User: Which surface of Protein LST7, from Saccharomyces cerevisiae, does this antibody Fv cover?

Target: MSSTVISLAHFCDKHGPRIISVTQSAEKGTLGEELLVPDYPTESYCESCLLQFPEESTRSMRCFIEDVPFITTQYSSIRYQLLNSIIKRAFSEETMIYDNMPFIFFDDLRGLNLVIGFKLYDENARGNERRYCFILTVDSRSHDDSMKMLSEHWNFIIGGFDKMIAYIKNIHKSEFLGKNKTVENNLETLNNNAFIGSYLRANKSKFGRNLVSLTDDKFLFVRIHKWNSFLLHTVMNENKLP

Starting design: VH: QITLKESGPTLVKPTQTLTLTCTFSGFSLSTSGVSVSWIRQPPGKALEWLASIYWERSKYNNPSLKSRLTVTKDTSKNQVVLTMTNMDPVDTATYYCARLRDYTYFDSWGQGTLVTVSS VL: DIQMTQSPSSLSTSVGDRVTITCRASQGINSYLAWYQQKPGKAPKLLIYEASSLQSGVASRFSGSGSGTDFTFTISSLQPEDVATYFCQQFYSYPRTFGQGTKLEIK

A model of the two together, with the target as the first chain:
């Protein structure tokens, strides 16, 4: 069982805090197949909560780095209650600013958690914004052991999350500006952006959108899986690297 | 590094079934978004994608060939097998297997095998 | 099915010249396009992926650009070893489809 995982979560307008994806490792030399078979009903998920791969029937992704399997799923049957508790606390933290500023929390139940929040514009969302975070969870019995591991990899982990967040924001901005050019021009001529946003929301469908739709990148979760797998592999095997 | 090699008959009579095997190394078909795919090229003509198979058991067949194509895998042998029924002289082509990565493009190709269909 | 149309179908030019090949998709495919080089009797070789990204080990004289429906492949200074047929291929949807090819020769 992996002691360290990376999660992507959001605050759903309908469902509150929800995990979109969890990346975990399995034992070297195995296929990790127990992690690939999440039993969850997708029919009850709104579009904004859904993990979406380019293959419609696929709800998980597996890769191998030096024979270690890394698996991304929407749901971890092994750690479900723990991860649900973690994201509820992350989104209730007063210090989360959603501007890429990291914060940490630790307790005996939830372990050590490094959180970076960010926002994306979405006209279908309450307040025209969707809130997200990446979370590194170190499930260790010792606060000192977890802090030692985090301190040894701090710049690497933060830099890694910042790069993926910057990528997501950049392609979202390009998609948003490409589809909403007329709205952007009107906002530049008006003094009240909040009023314009409220008006536009009243005239459009209120269906939530997933990150694939917000970025127009059908391979987005493939990229997130591979990046998070790389980050985890580096952190978990760094004790053998200079 | 990554290798793929096509094997099977080079001469097939009309109406017979063609069976080609792709043997590969240097990557795992157990990796998501990775497929061993079959592509053919008739002499002097464009490439035509035939079929793709993923570890998730998802299979894609070119609709222009309908039910003539079957693709299967043997993960213990690192092999993917293409079966194509009711061969016709117009099916004469070089048949390639190739690795498709991340649900995208073909980044590694076998040398190809020429299959001639004639009586 | 998404049709990929290349232009020109053949091209003859001199060593050192700039070569430009275009590829047009029958519908928008974002940047989900790859370019391949195929020498006679050989399998295709990937040169460019995602419209503009250079594959590892490929010479920097090769480049690609475009998005949506119109794409361009460029060789900045033609070399003798670049004599080949060049194909575009979309990976937006199944079936995966290829352009008909552009045969490049040296005068």
């Amino acid at each position: 069982m992996s002691s360290t995982v990376i999660s992507l979560a959001h605050f759903c307008d309908k469902h509150g805090p929800r995990i979109i994806s969890v990346t975990q490792s399995a034992e070297k030399g195995t296929l990790g197949e127990e992690l690939l078979v999440p039993d969850y009903p997708t029919e009850s998920y709104c579009e904004s909560c859904l993990l979406q791969f380019p293959e419609e029937s696929t709800r998980s992704m597996r890769c191998f780095i030096e024979d270690v399997p890394f698996i991304t799923t929407q749901y971890s049957s092994i750690r479900y209650q723990l991860l649900n508790s973690i994201i509820k606390r992350a989104f209730s933290e007063e210090t989360m600013i959603y501007d890429n500023m990291p914060f940490i929390f630790f307790d005996d139940l939830r372990g050590l958690n490094l959180v970076i929040g960010f926002k994306l514009y979405d006209e279908n969302a309450r307040g025209n914004e969707r809130r997200y975070c990446f979370i590194l969870t170190v499930d260790s019995r010792s606060h000192d052991d977890s802090m030692k591991m985090l301190s040894e990899h701090w710049n690497f982990i933060i830099g890694g999350f910042d790069k993926m967040i910057a990528y997501i924001k950049n392609i979202h901005k390009s998609e948003f500006l490409g589809k909403n050019k007329t709205v952007e021009n009107n906002l530049e001529t008006l003094n009240n952006n909040a009023f314009i946003g409220s008006y536009l929301r009243a005239n459009k469908s209120k269906f939530g959108r997933n990150l694939v739709s917000l970025t127009d990148d059908k391979f987005l979760f493939v990229r997130i899986h591979k990046w998070n797998s790389f980050l985890l592999h580096t952190v978990m095997n760094e004790n053998k690297l200079p | 590094q990554i290798t793929l090699k096509e094997s099977g008959p080079t001469l097939v009579k009309p109406t017979q079934t063609l069976t080609l095997t792709c043997t590969f190394s240097g990557f795992s078909l157990s990796t998501s978004g990775v497929s061993v795919s079959w592509i053919r090229q008739p002499p002097g003509k464009a490439l035509e994608w035939l079929a793709s198979i993923y570890w998730e058991r998802s299979k894609y067949n070119n609709p222009s060939l309908k039910s003539r194509l079957t693709v299967t895998k043997d993960t213990s042998k690192n092999q993917v097998v293409l079966t194509m029924t009711n061969m016709d002289p117009v099916d004469t082509a070089t048949y390639y297997c190739a690795r498709l990565r991340d649900y995208t493009y073909f980044d590694s190709w076998g040398q190809g095998t020429l299959v001639t269909v004639s009586s | 099915d998404i049709q990929m149309t290349q232009s020109p179908s053949s091209l003859s030019t001199s060593v050192g010249d700039r070569v430009t090949i275009t590829c047009r998709a029958s519908q928008g495919i974002n940047s989900y396009l790859a370019w391949y080089q195929q020498k006679p009797g050989k399998a295709p070789k990937l040169l460019i992926y995602e419209a503009s990204s250079l594959q590892s080990g490929v010479a920097s004289r090769f480049s690609g650009s475009g998005s949506g429906t119109d794409f361009t492949f460029t060789i900045s200074s033609l070399q003798p070893e670049d004599v080949a047929t060049y194909f575009c291929q979309q990976f937006y949807s199944y079936p995966r489809t290829f352009g008909q090819g552009t045969k490049l020769e040296i005068k």

Reply: It covers a strand at M61 to F64, a loop around E55, and a loop and helix running from D216 to K226. Antibody residues carry H: or L: for the heavy or light chain, and target residues have no prefix. Numbering is sequential along each chain. Every structure and binding effect here is computed, not measured.

User: What does H:S30V + H:Y103F do?

Reply: H:S30, in CDR-H1, lies against F64 and hydrogen-bonds to R62 through its backbone. H:Y103, in CDR-H3, touches P54, E55, F219 and V222. The design scores level with the start, which stays the running best. Valine keeps both contacts and adds L31, while phenylalanine trades F219 for T58 and M61. Neither hydroxyl appears essential.

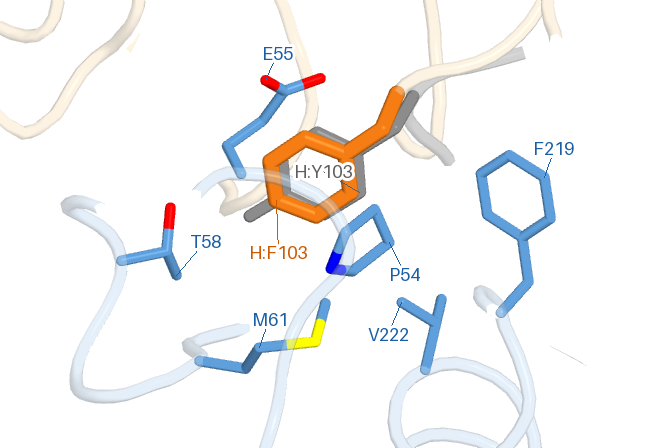
H:Y103F among P54, E55, M61, F219 and V222, with the old side chain gray, the new one orange and target residues blue. The close-ups each come from a single predicted structure, whose polar contacts are dashed; the text goes by what most predictions agree on, which may be fewer bonds.

User: And H:S30E + L:Y32N?

Reply: Besides the serine by F64, this replaces a CDR-L1 tyrosine that rests on K218 and F219 and hydrogen-bonds to the K218 backbone. The predicted loss is large, and the pair is dropped. The antibody cannot be placed reliably, so its new contacts are unknown. Losing the aromatic ring is a plausible cause, but the glutamate could also contribute.

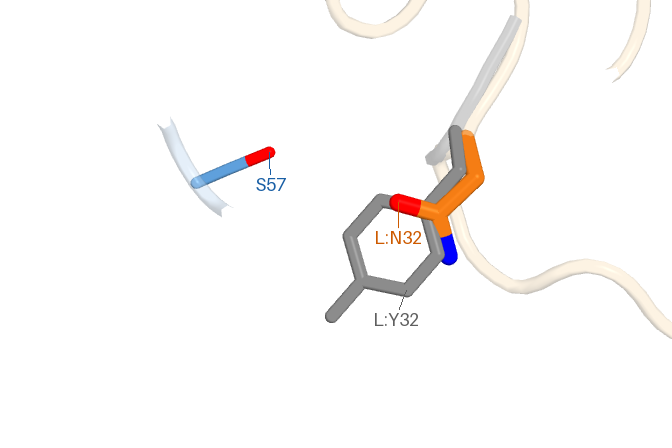
L:Y32N with target S57, the old binder overlaid on the new pose.

User: What about H:S58R + H:R101Q?

Reply: H:S58, in CDR-H2, hydrogen-bonds to E55 and S57, while H:R101, in CDR-H3, sits near the likewise positive K226. The pair is predicted to strengthen binding and becomes the running best. H:R58 lies against S57 and hydrogen-bonds to it, H:Q101 makes no lasting contact, and L:Y94 now meets E55. Relief of charge repulsion is a likely contributor, though neither mutation is tested alone.

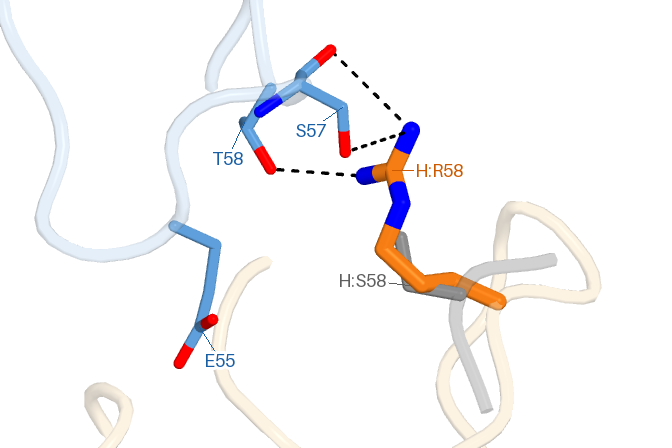
H:S58R beside E55, S57 and T58.

User: How does H:S30R + L:Q55E fare?

Reply: H:S30 still contacts R62 and F64, whereas L:Q55, in CDR-L2, has no regular target partner. Predicted binding is essentially unchanged, so neither is kept. Arginine retains the serine's contacts and adds a salt bridge to D67, and L:E55 stays unengaged. H:R58 gains a salt bridge to target E55, but H:E56 also nears that negative charge, perhaps offsetting the benefit.

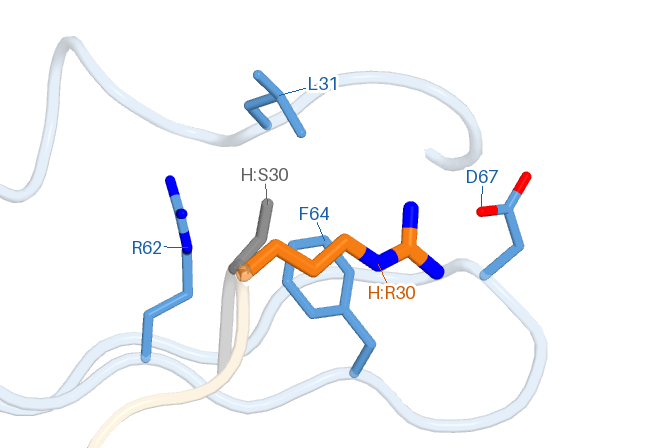
H:S30R with L31, R62, F64 and D67.

User: What happens with H:S30R + H:R57D + H:R58K + H:S108Y?

Reply: H:S30 touches the strand and H:R58 touches S57, while H:R57 in CDR-H2 and H:S108 in CDR-H3 have no consistent contact. There is a slight predicted gain, and all four enter the running best. H:R30 adds L31 to the existing contacts, H:K58 leans on S57 without the hydrogen bond, and the other two remain unengaged. These contacts do not single out a cause.

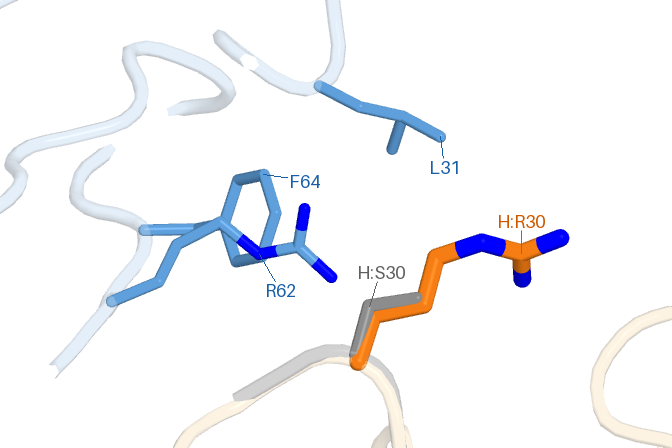
H:S30R near L31, R62 and F64.

User: And H:S35A + H:Y60R?

Reply: H:S35, in CDR-H1, has no stable contact, and H:Y60, in CDR-H2, only grazes E55 in the running best. This scores about the same and is set aside. Alanine adds no contact. Arginine forms a salt bridge with E55, but L:R96 loses its own and L:Y94 lets go, so E55 may simply be swapping partners.

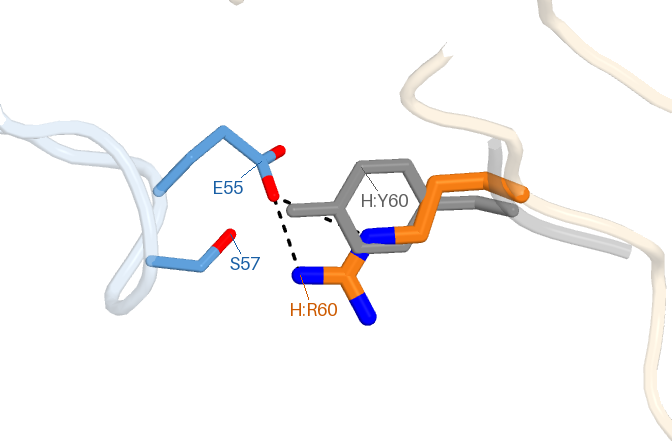
H:Y60R beside E55 and S57.

User: What does H:S35A + H:E56D + H:K59T do?

Reply: Of these, only H:E56 in CDR-H2 reaches the target, brushing S57 and T58. Neither gain nor loss is predicted, and the running best stands. The shorter aspartate settles against T58, while alanine and threonine find no partner. Keeping the same charge at a marginal contact probably changes little.

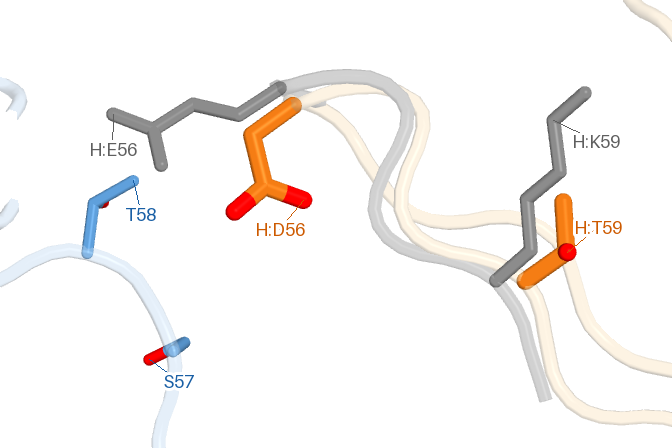
H:E56D + H:K59T with S57 and T58.

User: How about H:K59T + H:Q101W + H:Y108S?

Reply: H:Q101 just reaches K226, and the other two make no sustained contact. The design scores far below the running best and is discarded. Tryptophan also only skims K226, but neighboring H:D102 stops packing against that lysine. E55 loses L:Y94 and L:R96 while gaining a hydrogen bond from H:Y60. The bulky ring may disturb CDR-H3, though three simultaneous mutations leave that uncertain.

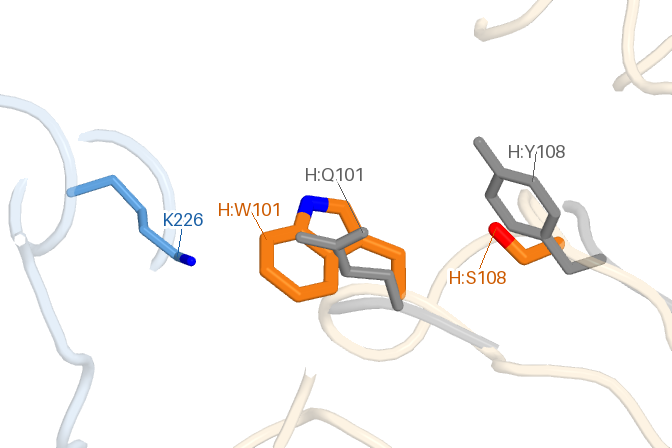
H:Q101W + H:Y108S with K226.

User: And H:D57G + H:K59T + H:Y108S?

Reply: None of the three holds on to the target. Predicted binding stays about level, and the running best is unchanged. The replacements are also unengaged. Elsewhere, H:K58 gains hydrogen bonds to the target backbone at E55 and E56, and L:N30 loses one to D216. Since H:K59T and H:Y108S are tolerated here, H:Q101W becomes the likeliest cause of the previous loss.

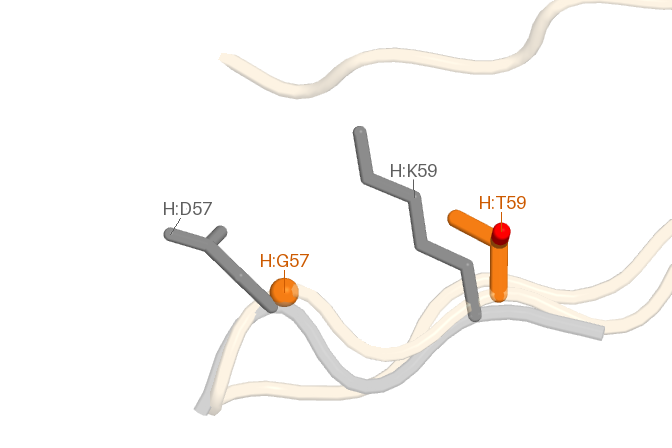
H:D57G + H:K59T, with no target residue near enough to draw.

User: What does H:T104Q do alone?

Reply: H:T104, in CDR-H3, rests against F219. The mutation is predicted to strengthen binding and joins the running best. Glutamine still rests on F219. Meanwhile, H:R30 exchanges L31 for a salt bridge with D67, and L:Y94 and L:R96 release E55. The longer polar side chain may fit better against the ring, but the contacts alone do not explain the gain.

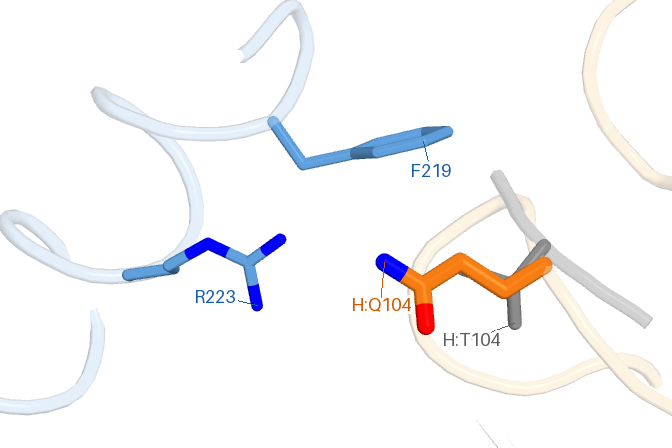
H:T104Q beside F219 and R223.

User: What about H:S32W?

Reply: H:S32, in CDR-H1, nestles against M61 and R62, and both its backbone and its hydroxyl hydrogen-bond to the R62 backbone. A large predicted loss follows, so serine stays. Tryptophan reaches F53, M61 and V222 and hydrogen-bonds to T58 and the S60 backbone, but the serine's bonds to R62 vanish, and H:R30 loses F64 and D67. Its bulk probably pushes the loop off the strand.

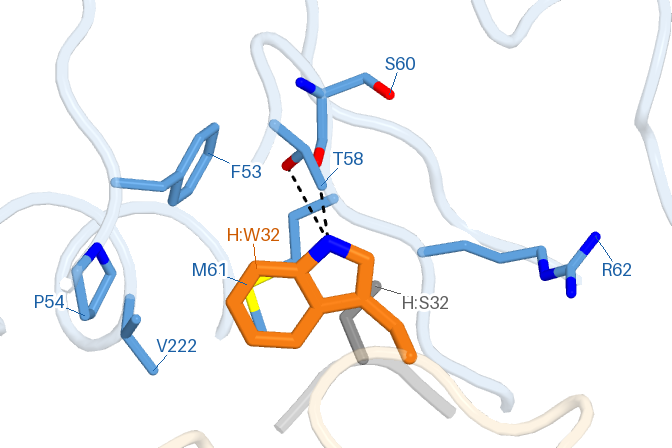
H:S32W among F53, T58, S60, M61, R62 and V222.

User: How does H:S35A + H:K59T + H:Y60R fare?

Reply: Only H:Y60 engages the target, now both packing against E55 and hydrogen-bonding to it. The design roughly ties with the running best in predicted binding and is not adopted. Arginine again makes a salt bridge with E55, and L:Y92 adds packing on K218. Either tyrosine or arginine seems an adequate partner for this carboxylate.

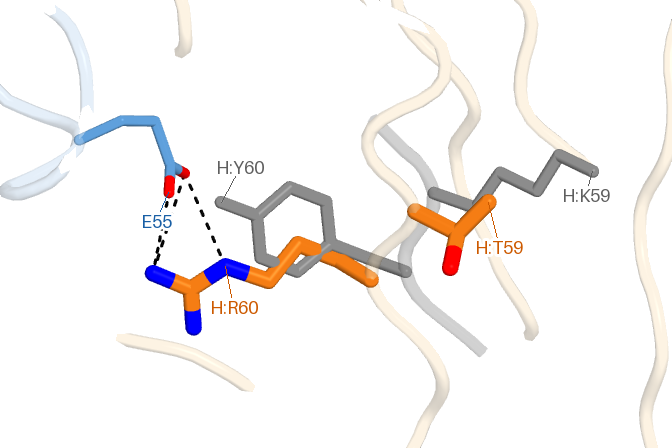
H:K59T + H:Y60R with E55.

User: And H:S32Y?

Reply: This replaces the same serine that sits against M61 and bonds to R62. It is predicted to weaken binding greatly and is dropped. Tyrosine keeps the backbone-to-backbone bond and touches L36, T58, M61 and R62, but the side-chain bond to R62 is gone, and H:R30 again leaves F64 and D67. Both aromatic replacements suggest a tight site suited to a small hydrogen-bonding residue.

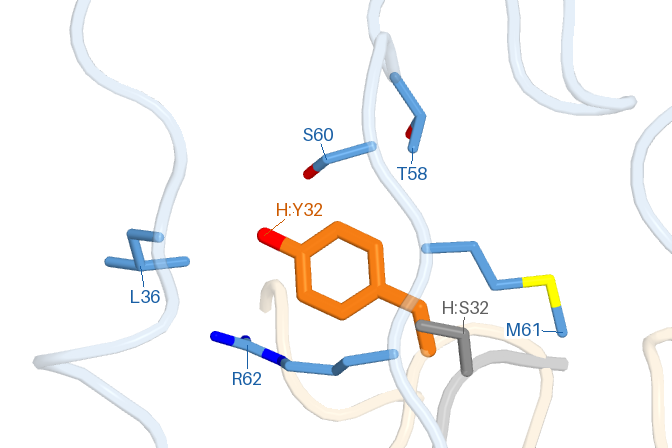
H:S32Y among L36, T58, M61 and R62.

User: What does H:K59T + H:Q104T do?

Reply: H:K59 has no firm contact, and H:Q104 lies on F219. The pair scores below the running best and is not kept. H:T104 still touches F219, but the H:R30 bridge to D67 goes and the light-chain contacts with E55 return. Because H:K59T appears in several neutral designs, undoing the glutamine is the probable cause.

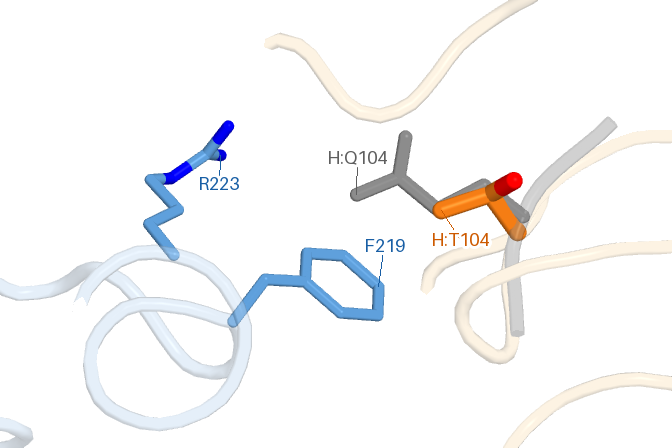
H:Q104T next to F219 and R223.

User: Which design is best overall?

Reply: The one carrying H:S30R + H:R57D + H:S58K + H:R101Q + H:T104Q + H:S108Y. It scores far above the start in predicted binding, and its interface is modelled with confidence.

Its sequence: VH: QITLKESGPTLVKPTQTLTLTCTFSGFSLRTSGVSVSWIRQPPGKALEWLASIYWEDKKYNNPSLKSRLTVTKDTSKNQVVLTMTNMDPVDTATYYCARLQDYQYFDYWGQGTLVTVSS VL: DIQMTQSPSSLSTSVGDRVTITCRASQGINSYLAWYQQKPGKAPKLLIYEASSLQSGVASRFSGSGSGTDFTFTISSLQPEDVATYFCQQFYSYPRTFGQGTKLEIK

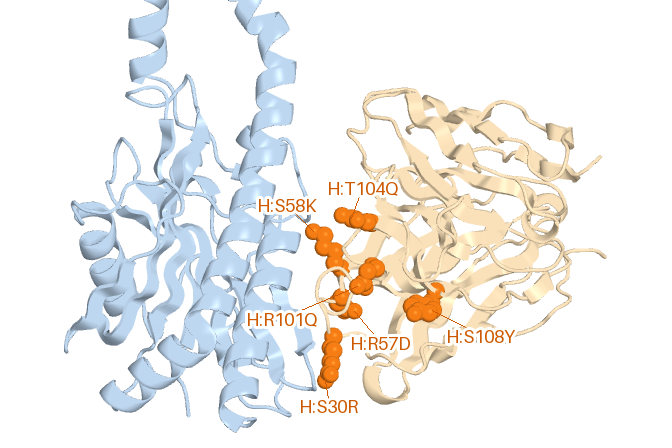
The whole final complex, with the target pale blue, the binder pale orange and side chains that differ from the start as orange spheres.

User: What does this target want from a binder?

Reply: Along the strand, the predictions favor a small serine at H:32, bonded to the R62 backbone. H:R30 covers F64 and reaches D67, though serine and valine are also tolerated there. Around F219 they favor glutamine over threonine at H:104, alongside the aromatic H:Y103, L:Y32 and L:F91. The positive helix pairs with acidic residues, K226 with H:D102 and R223 with L:E50, although neither pairing is tested by mutation. On the E55 loop, H:60 accepts tyrosine or arginine, and both designs that place a basic residue at H:58 bring predicted gains, together with other mutations.

The predictions argue against large aromatics at H:32. Less certainly, they favor neutral glutamine over arginine or tryptophan at H:101, and keeping the ring of L:Y32. An added contact or salt bridge does not guarantee a predicted gain, especially when it displaces an existing one.